Biochemist: How does an antibody grip a surface that mixes nonpolar side chains with exposed backbone and a charged arginine? That is the problem posed by this carboxypeptidase regulatory-like domain-containing protein from Actinomycetes.

The target is: MRLDPGAHVHGTVRNRAGHPVDDARVTLLDAAGNTVATTVTDAHGAYAFNDLDTGDYTVIASGYAPQAVPLRVSGEGEKDADMNLGH

The starting Fv is: VH: QVQLQQSGAELVKPGASVKLSCKASGYTSPVPFDNWVRQRPEQGLEWIGWIFTINGKIQYNEKFKGKATLTTDTSSSTAYMQLSRLTSEDSAVYFCARWDFPDENMYWGQGTLVTVSA VL: DIVMTQSPATLSVTPGDRVSLSCRASQSIKNLLHWYQQKSHESPRLLIKYASELVSGIPSRFSGSGSGSDFTLSINSVEPEDVGVYYCQNNNRVPRTFGAGTKLELK

Computed backbone of the complex, before any changes:
């Protein structure tokens, strides 16, 4: 049995100078406060979350001057959630 | 370092309400989660709920809905928990605890003792 | 709610012993488990995050393992200052429940 494919979210975590930040933990919370997934950025600052259900989420990038952004996922397809760690 | 200073002990009668405070000082992230935890004798730690200070979103343990109300004042870096309609079963130490994202650590206040006695 | 079951309830040890504390979740919580230590008359402190990541400043004799629903905190060689109560906490689902704790005491 196969579930319907969900949405995919990708993004890049960058510092204030615009450079990618590697090895940053990225946490995905759903609207109920459950931790849906965590991942770590690669050498290019890239991260991804796959097969997400429709709903409201919060994406949190850890590290120096962390950032949190809201994300609404509706339907299928790819979404970008680029983030900048401050300073 | 993040430091959490909690308000002083409370001795109250059944049916009363109290409002506990938890003031953060030192370096703290812009996106912390402020947790509240109850510790009754012999029952260990119970998660009450949290507030995500950046967007004000609150999650409660269903067990504490109607008992606990969480708020925050970002201008003073203070989190609050109001406990309503207290009974002797509410006598406990109440901790605030902050998850701080830069170092991914949990910082704990010293605890506030609440004693409910007729 | 996810029930976290810790065993044993009490563990009596001699300094130098290798010990293991068990934590079982009633359903999978992936690796989203934290371990805390609470010494007598103190606030808890975080020891291990995400099942196996040692927190900065915590002695290397502590380690964590497991994923899914079965988790272990290990102390390679117990020191007298390790006396206290150890709690695991589900960090996957709301409510973020704790186990009942394992009390570590000296013989």
């Amino acid at each position: 049995m196969r579930l319907d494919p969900g949405a995919h979210v990708h993004g890049t975590v960058r510092n204030r100078a615009g450079h990618p930040v590697d090895d940053a933990r990225v946490t995905l919370l759903d609207a109920a406060g459950n931790t849906v997934a965590t991942t770590v950025t690669d050498a290019h600052g890239a991260y991804a979350f796959n097969d997400l259900d429709t709903g409201d989420y919060t994406v949190i990038a850890s590290g120096y001057a962390p950032q949190a952004v809201p994300l609404r996922v509706s339907g299928e397809g790819e979404k970008d959630a680029d983030m900048n760690l401050g300073h | 370092q993040v430091q959490l200073q909690q308000s002083g002990a409370e001795l109250v009668k059944p049916g009363a309400s109290v409002k506990l405070s938890c003031k953060a000082s030192g370096y703290t992230s812009p996106v912390p989660f402020d947790n509240w935890v109850r510790q009754r004798p012999e029952q260990g730690l119970e998660w009450i709920g949290w507030i995500f200070t950046i967007n004000g979103k609150i999650q409660y343990n269903e067990k504490f809905k109607g008992k606990a109300t969480l708020t925050t004042d970002t201008s003073s870096s203070t989190a609050y928990m109001q406990l309503s309609r207290l009974t002797s079963e509410d006598s406990a130490v109440y901790f605030c605890a902050r998850w701080d994202f830069p170092d991914e650590n949990m910082y704990w206040g010293q605890g506030t003792l609440v004693t409910v006695s007729a | 709610d996810i029930v976290m079951t810790q065993s044993p309830a009490t563990l009596s040890v001699t300094p130098g012993d290798r010990v293991s504390l068990s934590c079982r979740a009633s359903q999978s919580i992936k690796n989203l488990l934290h371990w805390y230590q609470q010494k007598s008359h103190e606030s808890p402190r975080l020891l291990i995050k995400y099942a196996s990541e040692l927190v900065s400043g915590i002695p290397s004799r502590f380690s964590g393992s497991g994923s899914g629903s079965d988790f272990t905190l290990s102390i390679n060689s117990v020191e007298p200052e390790d006396v206290g109560v150890y709690y695991c906490q589900n960090n996957n689902r709301v409510p973020r429940t704790f186990g009942a704790g394992t009390k570590l005491e000296l013989k």

Structural biologist: All structures and binding effects here are inferred by computation, not observed. Numbering is sequential along each chain; binder residues carry VH or VL, and the others belong to the target.

Biochemist: The first round combines VL Y50W and VL E53I in CDR-L2 with VL N92R in CDR-L3. Stronger or weaker binding?

Structural biologist: Much weaker, by prediction, so the start remains our reference, the best design so far. There, VL Y50 lies against target R25, VL E53 forms a salt bridge with it, and VL N92 pairs backbones with T35. The variant has no reliable pose, and no single change can be blamed.

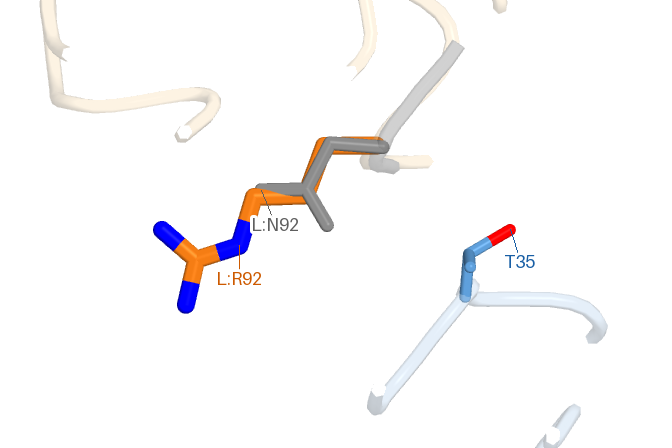
VL N92R near target T35, overlaid on the earlier pose, with the old side chain gray, the new one orange and the target blue. These views use one predicted model apiece and draw its polar contacts as dashes; the text follows the consensus of the predictions, so the two can differ.

Biochemist: How do VH S29R and VH F33Y in CDR-H1, with VL N91L in CDR-L3, affect the bound state?

Structural biologist: They are predicted to destabilise it. VH R29 trades P66 for Y64, while the other two positions keep their contacts. Despite gains elsewhere, hydrogen bonds to S62 and G33 disappear, which may explain the decline.

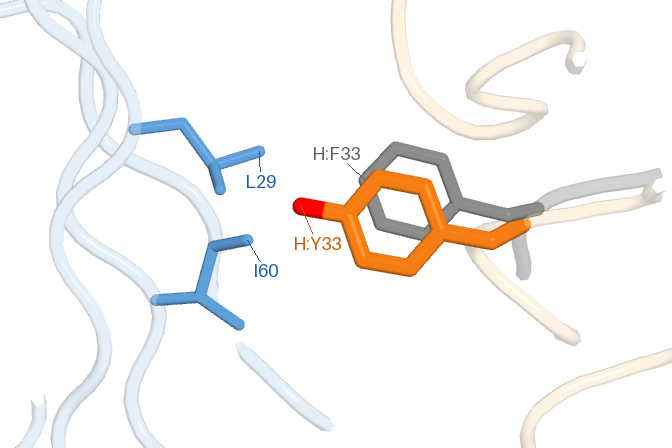
VH F33Y beside target L29 and I60.

Biochemist: Where does VH F52L in CDR-H2, plus VL V94N in CDR-L3, rank?

Structural biologist: Far below the reference in predicted binding. The VH F52 ring covers I60 and A68, whereas leucine only grazes I60. VL N94 exchanges packing on G33 for a hydrogen bond to the A32 backbone. Lost nonpolar contact is a plausible cost of either change.

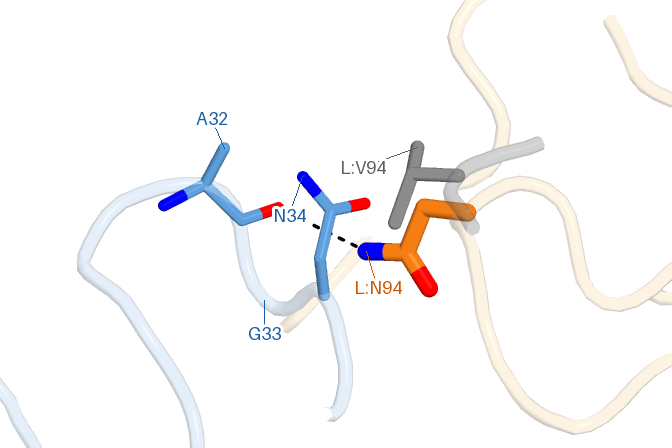
VL V94N with target A32, G33 and N34.

Biochemist: Does VH E104D, in CDR-H3, make the binder less sticky?

Structural biologist: No, it is predicted to be stickier, and becomes the reference. Aspartate, one methylene shorter, gives up packing on R25 and S62 but keeps the salt bridge and hydrogen bond to them. VH F101 gains a backbone hydrogen bond with G63, suggesting that the shorter acid lets the loop settle better.

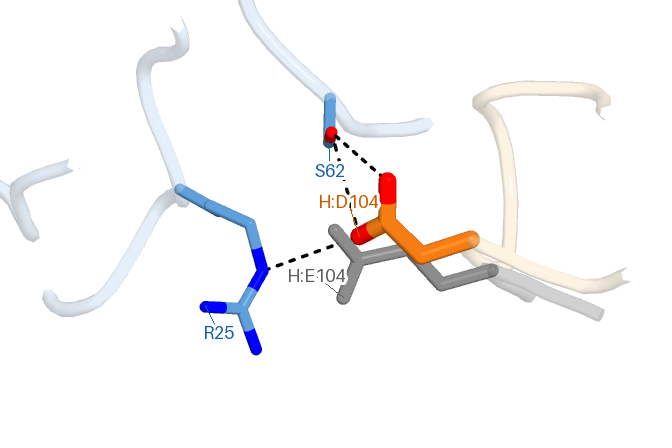
VH E104D with target R25 and S62.

Biochemist: Is VH S29P likely to hurt the interaction?

Structural biologist: Yes, the expected harm is large. Serine rests against P66; proline finds no lasting partner, and nearby VH V31 loses P66 and A68. Proline's constrained backbone may reshape CDR-H1.

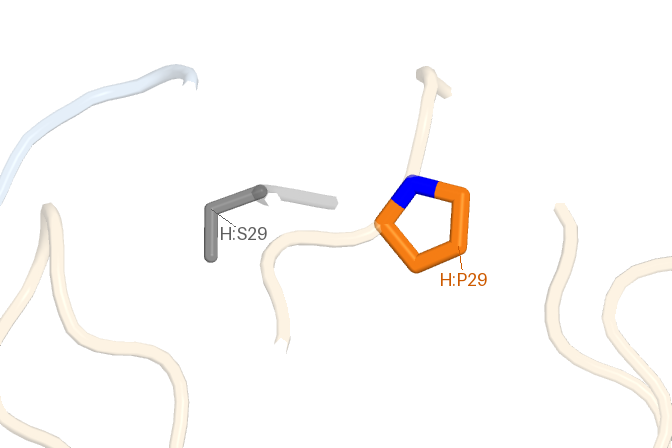
VH S29P, with the old binder overlaid on the new pose.

Biochemist: Is VL Y50Q affinity-enhancing, affinity-reducing or neutral?

Structural biologist: Strongly affinity-reducing, as computed. Tyrosine offers R25 a flat aromatic face, a good partner for arginine's charged group. Glutamine lacks that face, which probably matters, although the variant's placement is too uncertain to show new contacts.

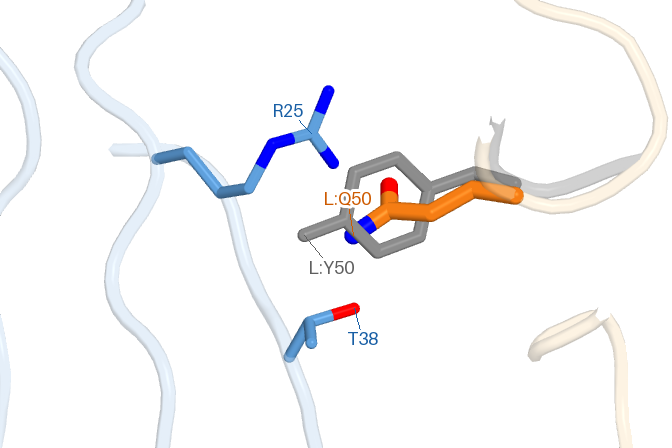
VL Y50Q overlaid on the earlier pose, near target R25 and T38.

Biochemist: Does VH G56L, in CDR-H2, make binding stronger or weaker?

Structural biologist: Weaker, in the prediction. Neither residue steadily touches the target, and packing elsewhere even increases, so the contacts don't explain this result.

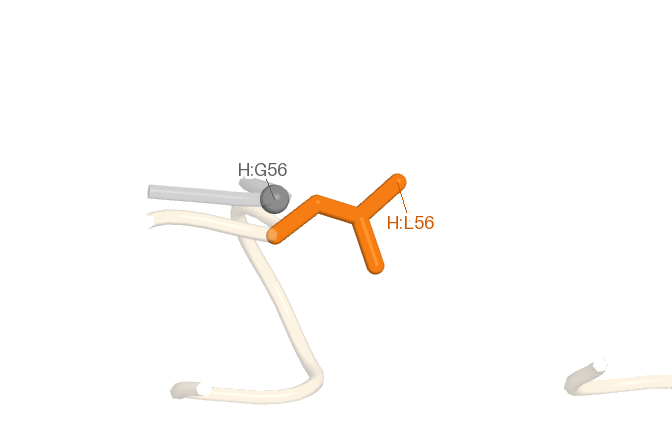
Close-up of VH G56L.

Biochemist: What do VH K57L, also in CDR-H2, and VL N92K do to the bound state?

Structural biologist: The modelled complex is destabilised. VH K57 hydrogen-bonds to the A31 backbone; leucine's side chain cannot, and merely brushes L29, A31 and G33. VL K92 keeps the backbone pairing with T35 and adds a hydrogen bond there. This round cannot separate their effects.

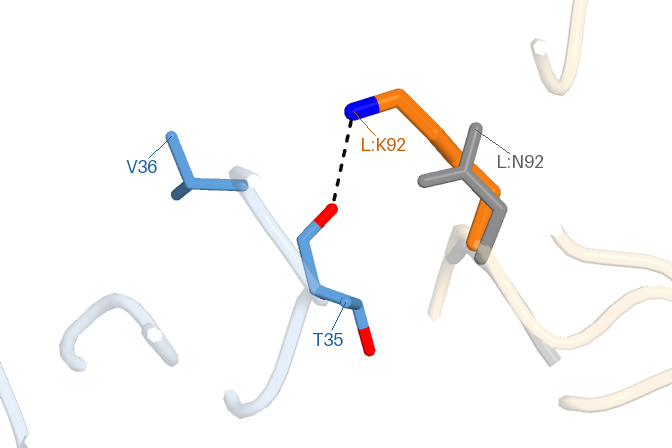
VL N92K with target T35 and V36.

Biochemist: How does VH F33G rank against the reference?

Structural biologist: Far below it in computed binding. Phenylalanine sits on target L29 and I60, matching nonpolar with nonpolar. Glycine removes the whole side chain, presumably leaving a hollow, and no dependable pose emerges.

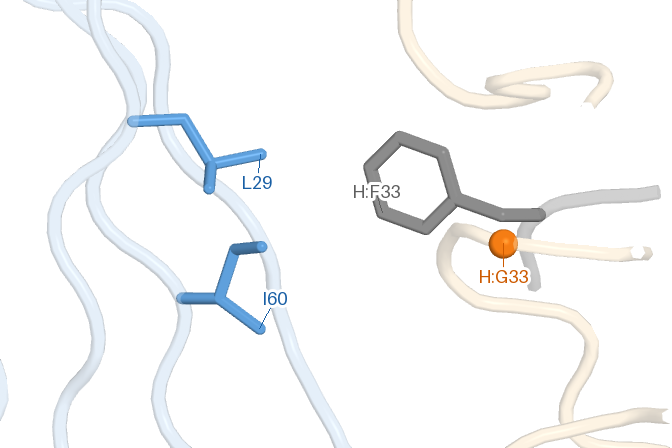
VH F33G beside target L29 and I60.

Biochemist: Is the binder less sticky with VH Y27F in CDR-H1, VH F52Y and VL E53M?

Structural biologist: Yes, it is predicted to be much less sticky. In the reference, VH Y27 meets Y64, VH F52 meets T58 and A68, and VL E53 pairs with R25. The changes remove one hydroxyl, add another and erase a charge, but without a trustworthy pose the cause stays open.

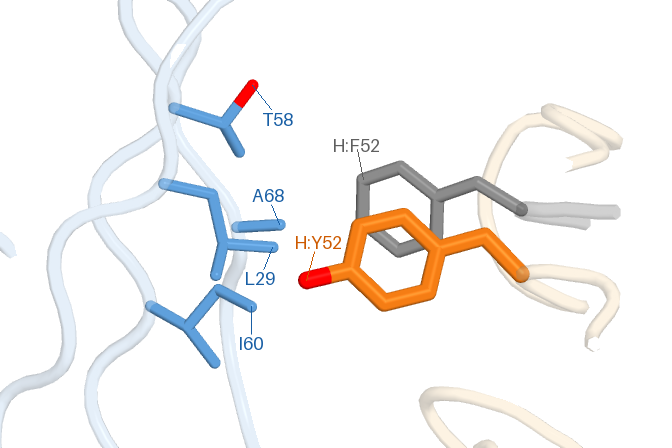
VH F52Y among target L29, T58, I60 and A68.

Biochemist: Would VL K30R in CDR-L1, with VL Y50R and VL N92F, hurt the interaction?

Structural biologist: Yes, severely, according to the prediction. The original residues engage the V36 backbone, R25 and the T35 backbone, respectively. An arginine facing R25 could repel it, but the new contacts are unresolved and any of the changes might contribute.

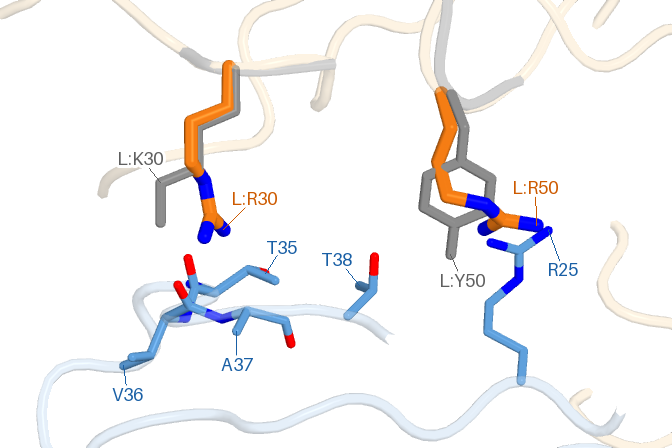
VL Y50R and VL K30R overlaid on the earlier pose, near target R25, T35, V36 and T38.

Biochemist: How would you categorise VH Y27L?

Structural biologist: As sharply affinity-reducing in the model. Tyrosine packs against Y64, while leucine makes no steady contact. CDR-H3 also loses its hydrogen bonds to S62 and G63, so the ring may help seat this whole target loop.

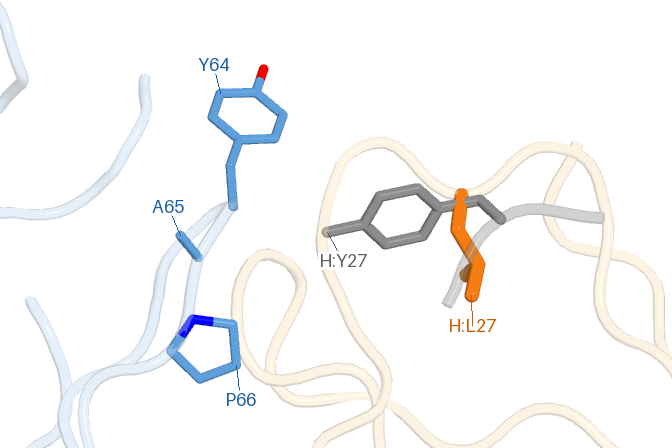
VH Y27L with target Y64, A65 and P66.

Biochemist: Now pair VH K57L with VH P102A in CDR-H3. Stronger or weaker?

Structural biologist: Stronger, by prediction, and both changes enter the reference. VH L57 trades the A31 hydrogen bond for packing on G33. VH P102 presses against Y64 and P66, whereas alanine only skims them and G63. Removing proline may relax the loop, but the contacts offer no clear explanation. VH K57L also appears in a losing pair, and neither change is tested alone.

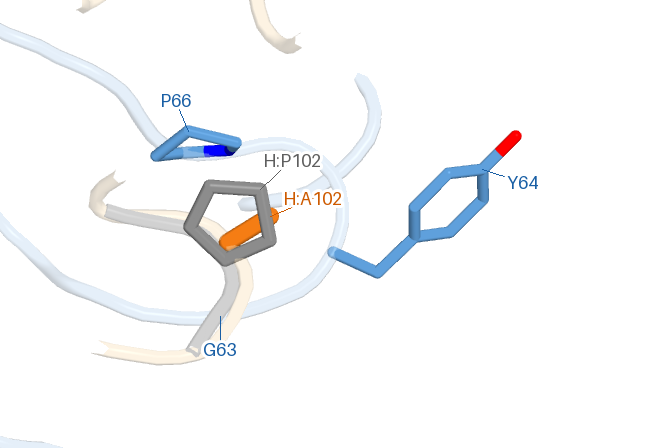
VH P102A with target G63, Y64 and P66.

Biochemist: How does the bound state respond to VH P30D in CDR-H1, VH I54F in CDR-H2 and VL R96L in CDR-L3?

Structural biologist: It is predicted to be stabilised, and all three carry forward. VH I54 has no steady partner, but phenylalanine reaches T58, A68 and P70 on the target's strands. VH D30, like the proline, stays at the fringe near P66, and VL L96 gives up arginine's hydrogen bonds to G33 and T35. The new ring's packing is an appealing explanation, though no variant isolates it.

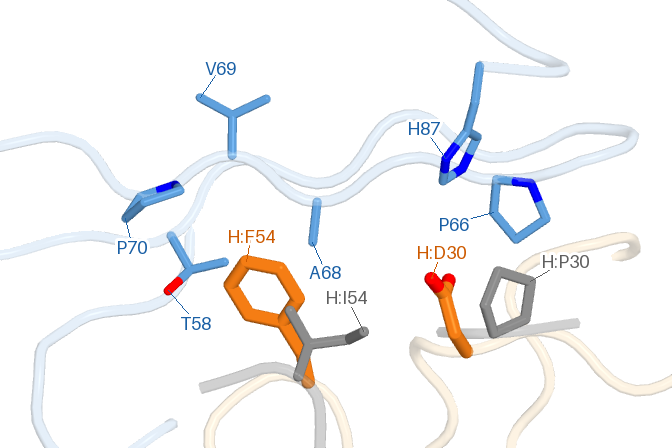
VH I54F and VH P30D with target T58, P66, A68, P70 and H87.

Biochemist: Where do VH F54N, neighbouring VH N55Y and VL Y50H rank together?

Structural biologist: Far below the reference in expected binding. Asparagine removes the ring over T58, A68 and P70, tyrosine adds bulk where VH N55 just grazes T58, and histidine offers R25 a smaller ring. The variant cannot be placed with confidence, so each remains suspect.

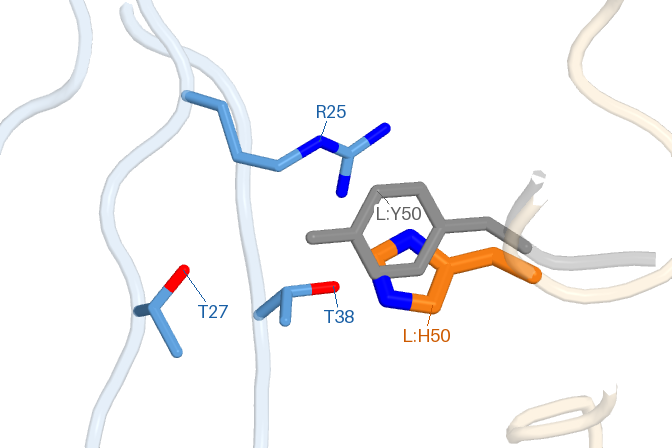
VL Y50H overlaid on the earlier pose, near target R25, T27 and T38.

Biochemist: Do VH L57P and VH F101S make the binder less sticky?

Structural biologist: Yes, far less, as modelled. VH L57 touches A32, while VH F101 covers I60 and P66 and hydrogen-bonds through its backbone to S62 and G63. Proline could distort CDR-H2, and serine cannot replace a ring's packing, but no credible pose confirms either idea.

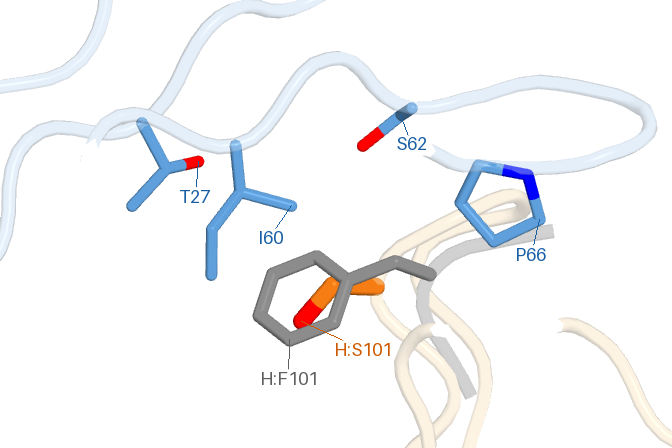
VH F101S overlaid on the earlier pose, near target T27, I60, S62 and P66.

Biochemist: Which design is best overall?

Structural biologist: The one carrying VH P30D, VH I54F, VH K57L, VH P102A, VH E104D and VL R96L. Its predicted binding is far better than the starting design's, and its interface is modelled with confidence.

Its sequence is: VH: QVQLQQSGAELVKPGASVKLSCKASGYTSDVPFDNWVRQRPEQGLEWIGWIFTFNGLIQYNEKFKGKATLTTDTSSSTAYMQLSRLTSEDSAVYFCARWDFADDNMYWGQGTLVTVSA VL: DIVMTQSPATLSVTPGDRVSLSCRASQSIKNLLHWYQQKSHESPRLLIKYASELVSGIPSRFSGSGSGSDFTLSINSVEPEDVGVYYCQNNNRVPLTFGAGTKLELK

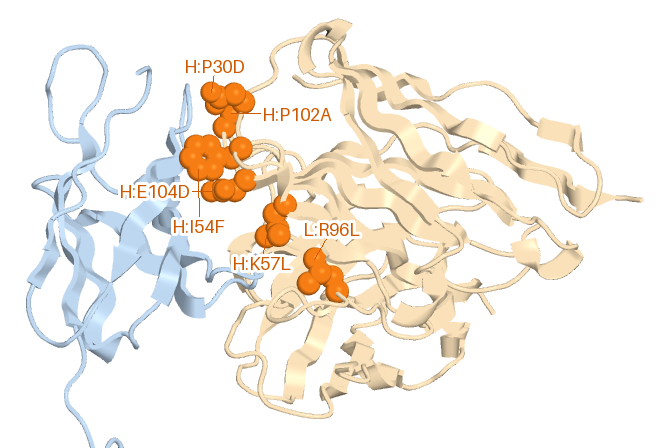
The final complex, with the target pale blue, the binder pale orange and side chains that differ from the start as orange spheres.

Biochemist: So what does this target want from a binder?

Structural biologist: The predictions favor aromatic side chains at several points. Single changes support VH Y27 against Y64, VH F33 against L29 and VL Y50 against R25. Combined changes suggest, less firmly, keeping VH F52, VH F54 and VH F101 over the largely nonpolar surface around I60, P66, A68 and P70.

Among polar contacts, they favor the short acid VH D104, which in the final model keeps its hydrogen bond to S62 but not its salt bridge. That design also retains VL E53 against R25 and backbone hydrogen bonds from CDR-L3 to N34 and T35. The predictions argue against stripping away those rings, putting proline at VH position 29 or placing leucine at VH position 56, even though that last site has no steady contact with the target.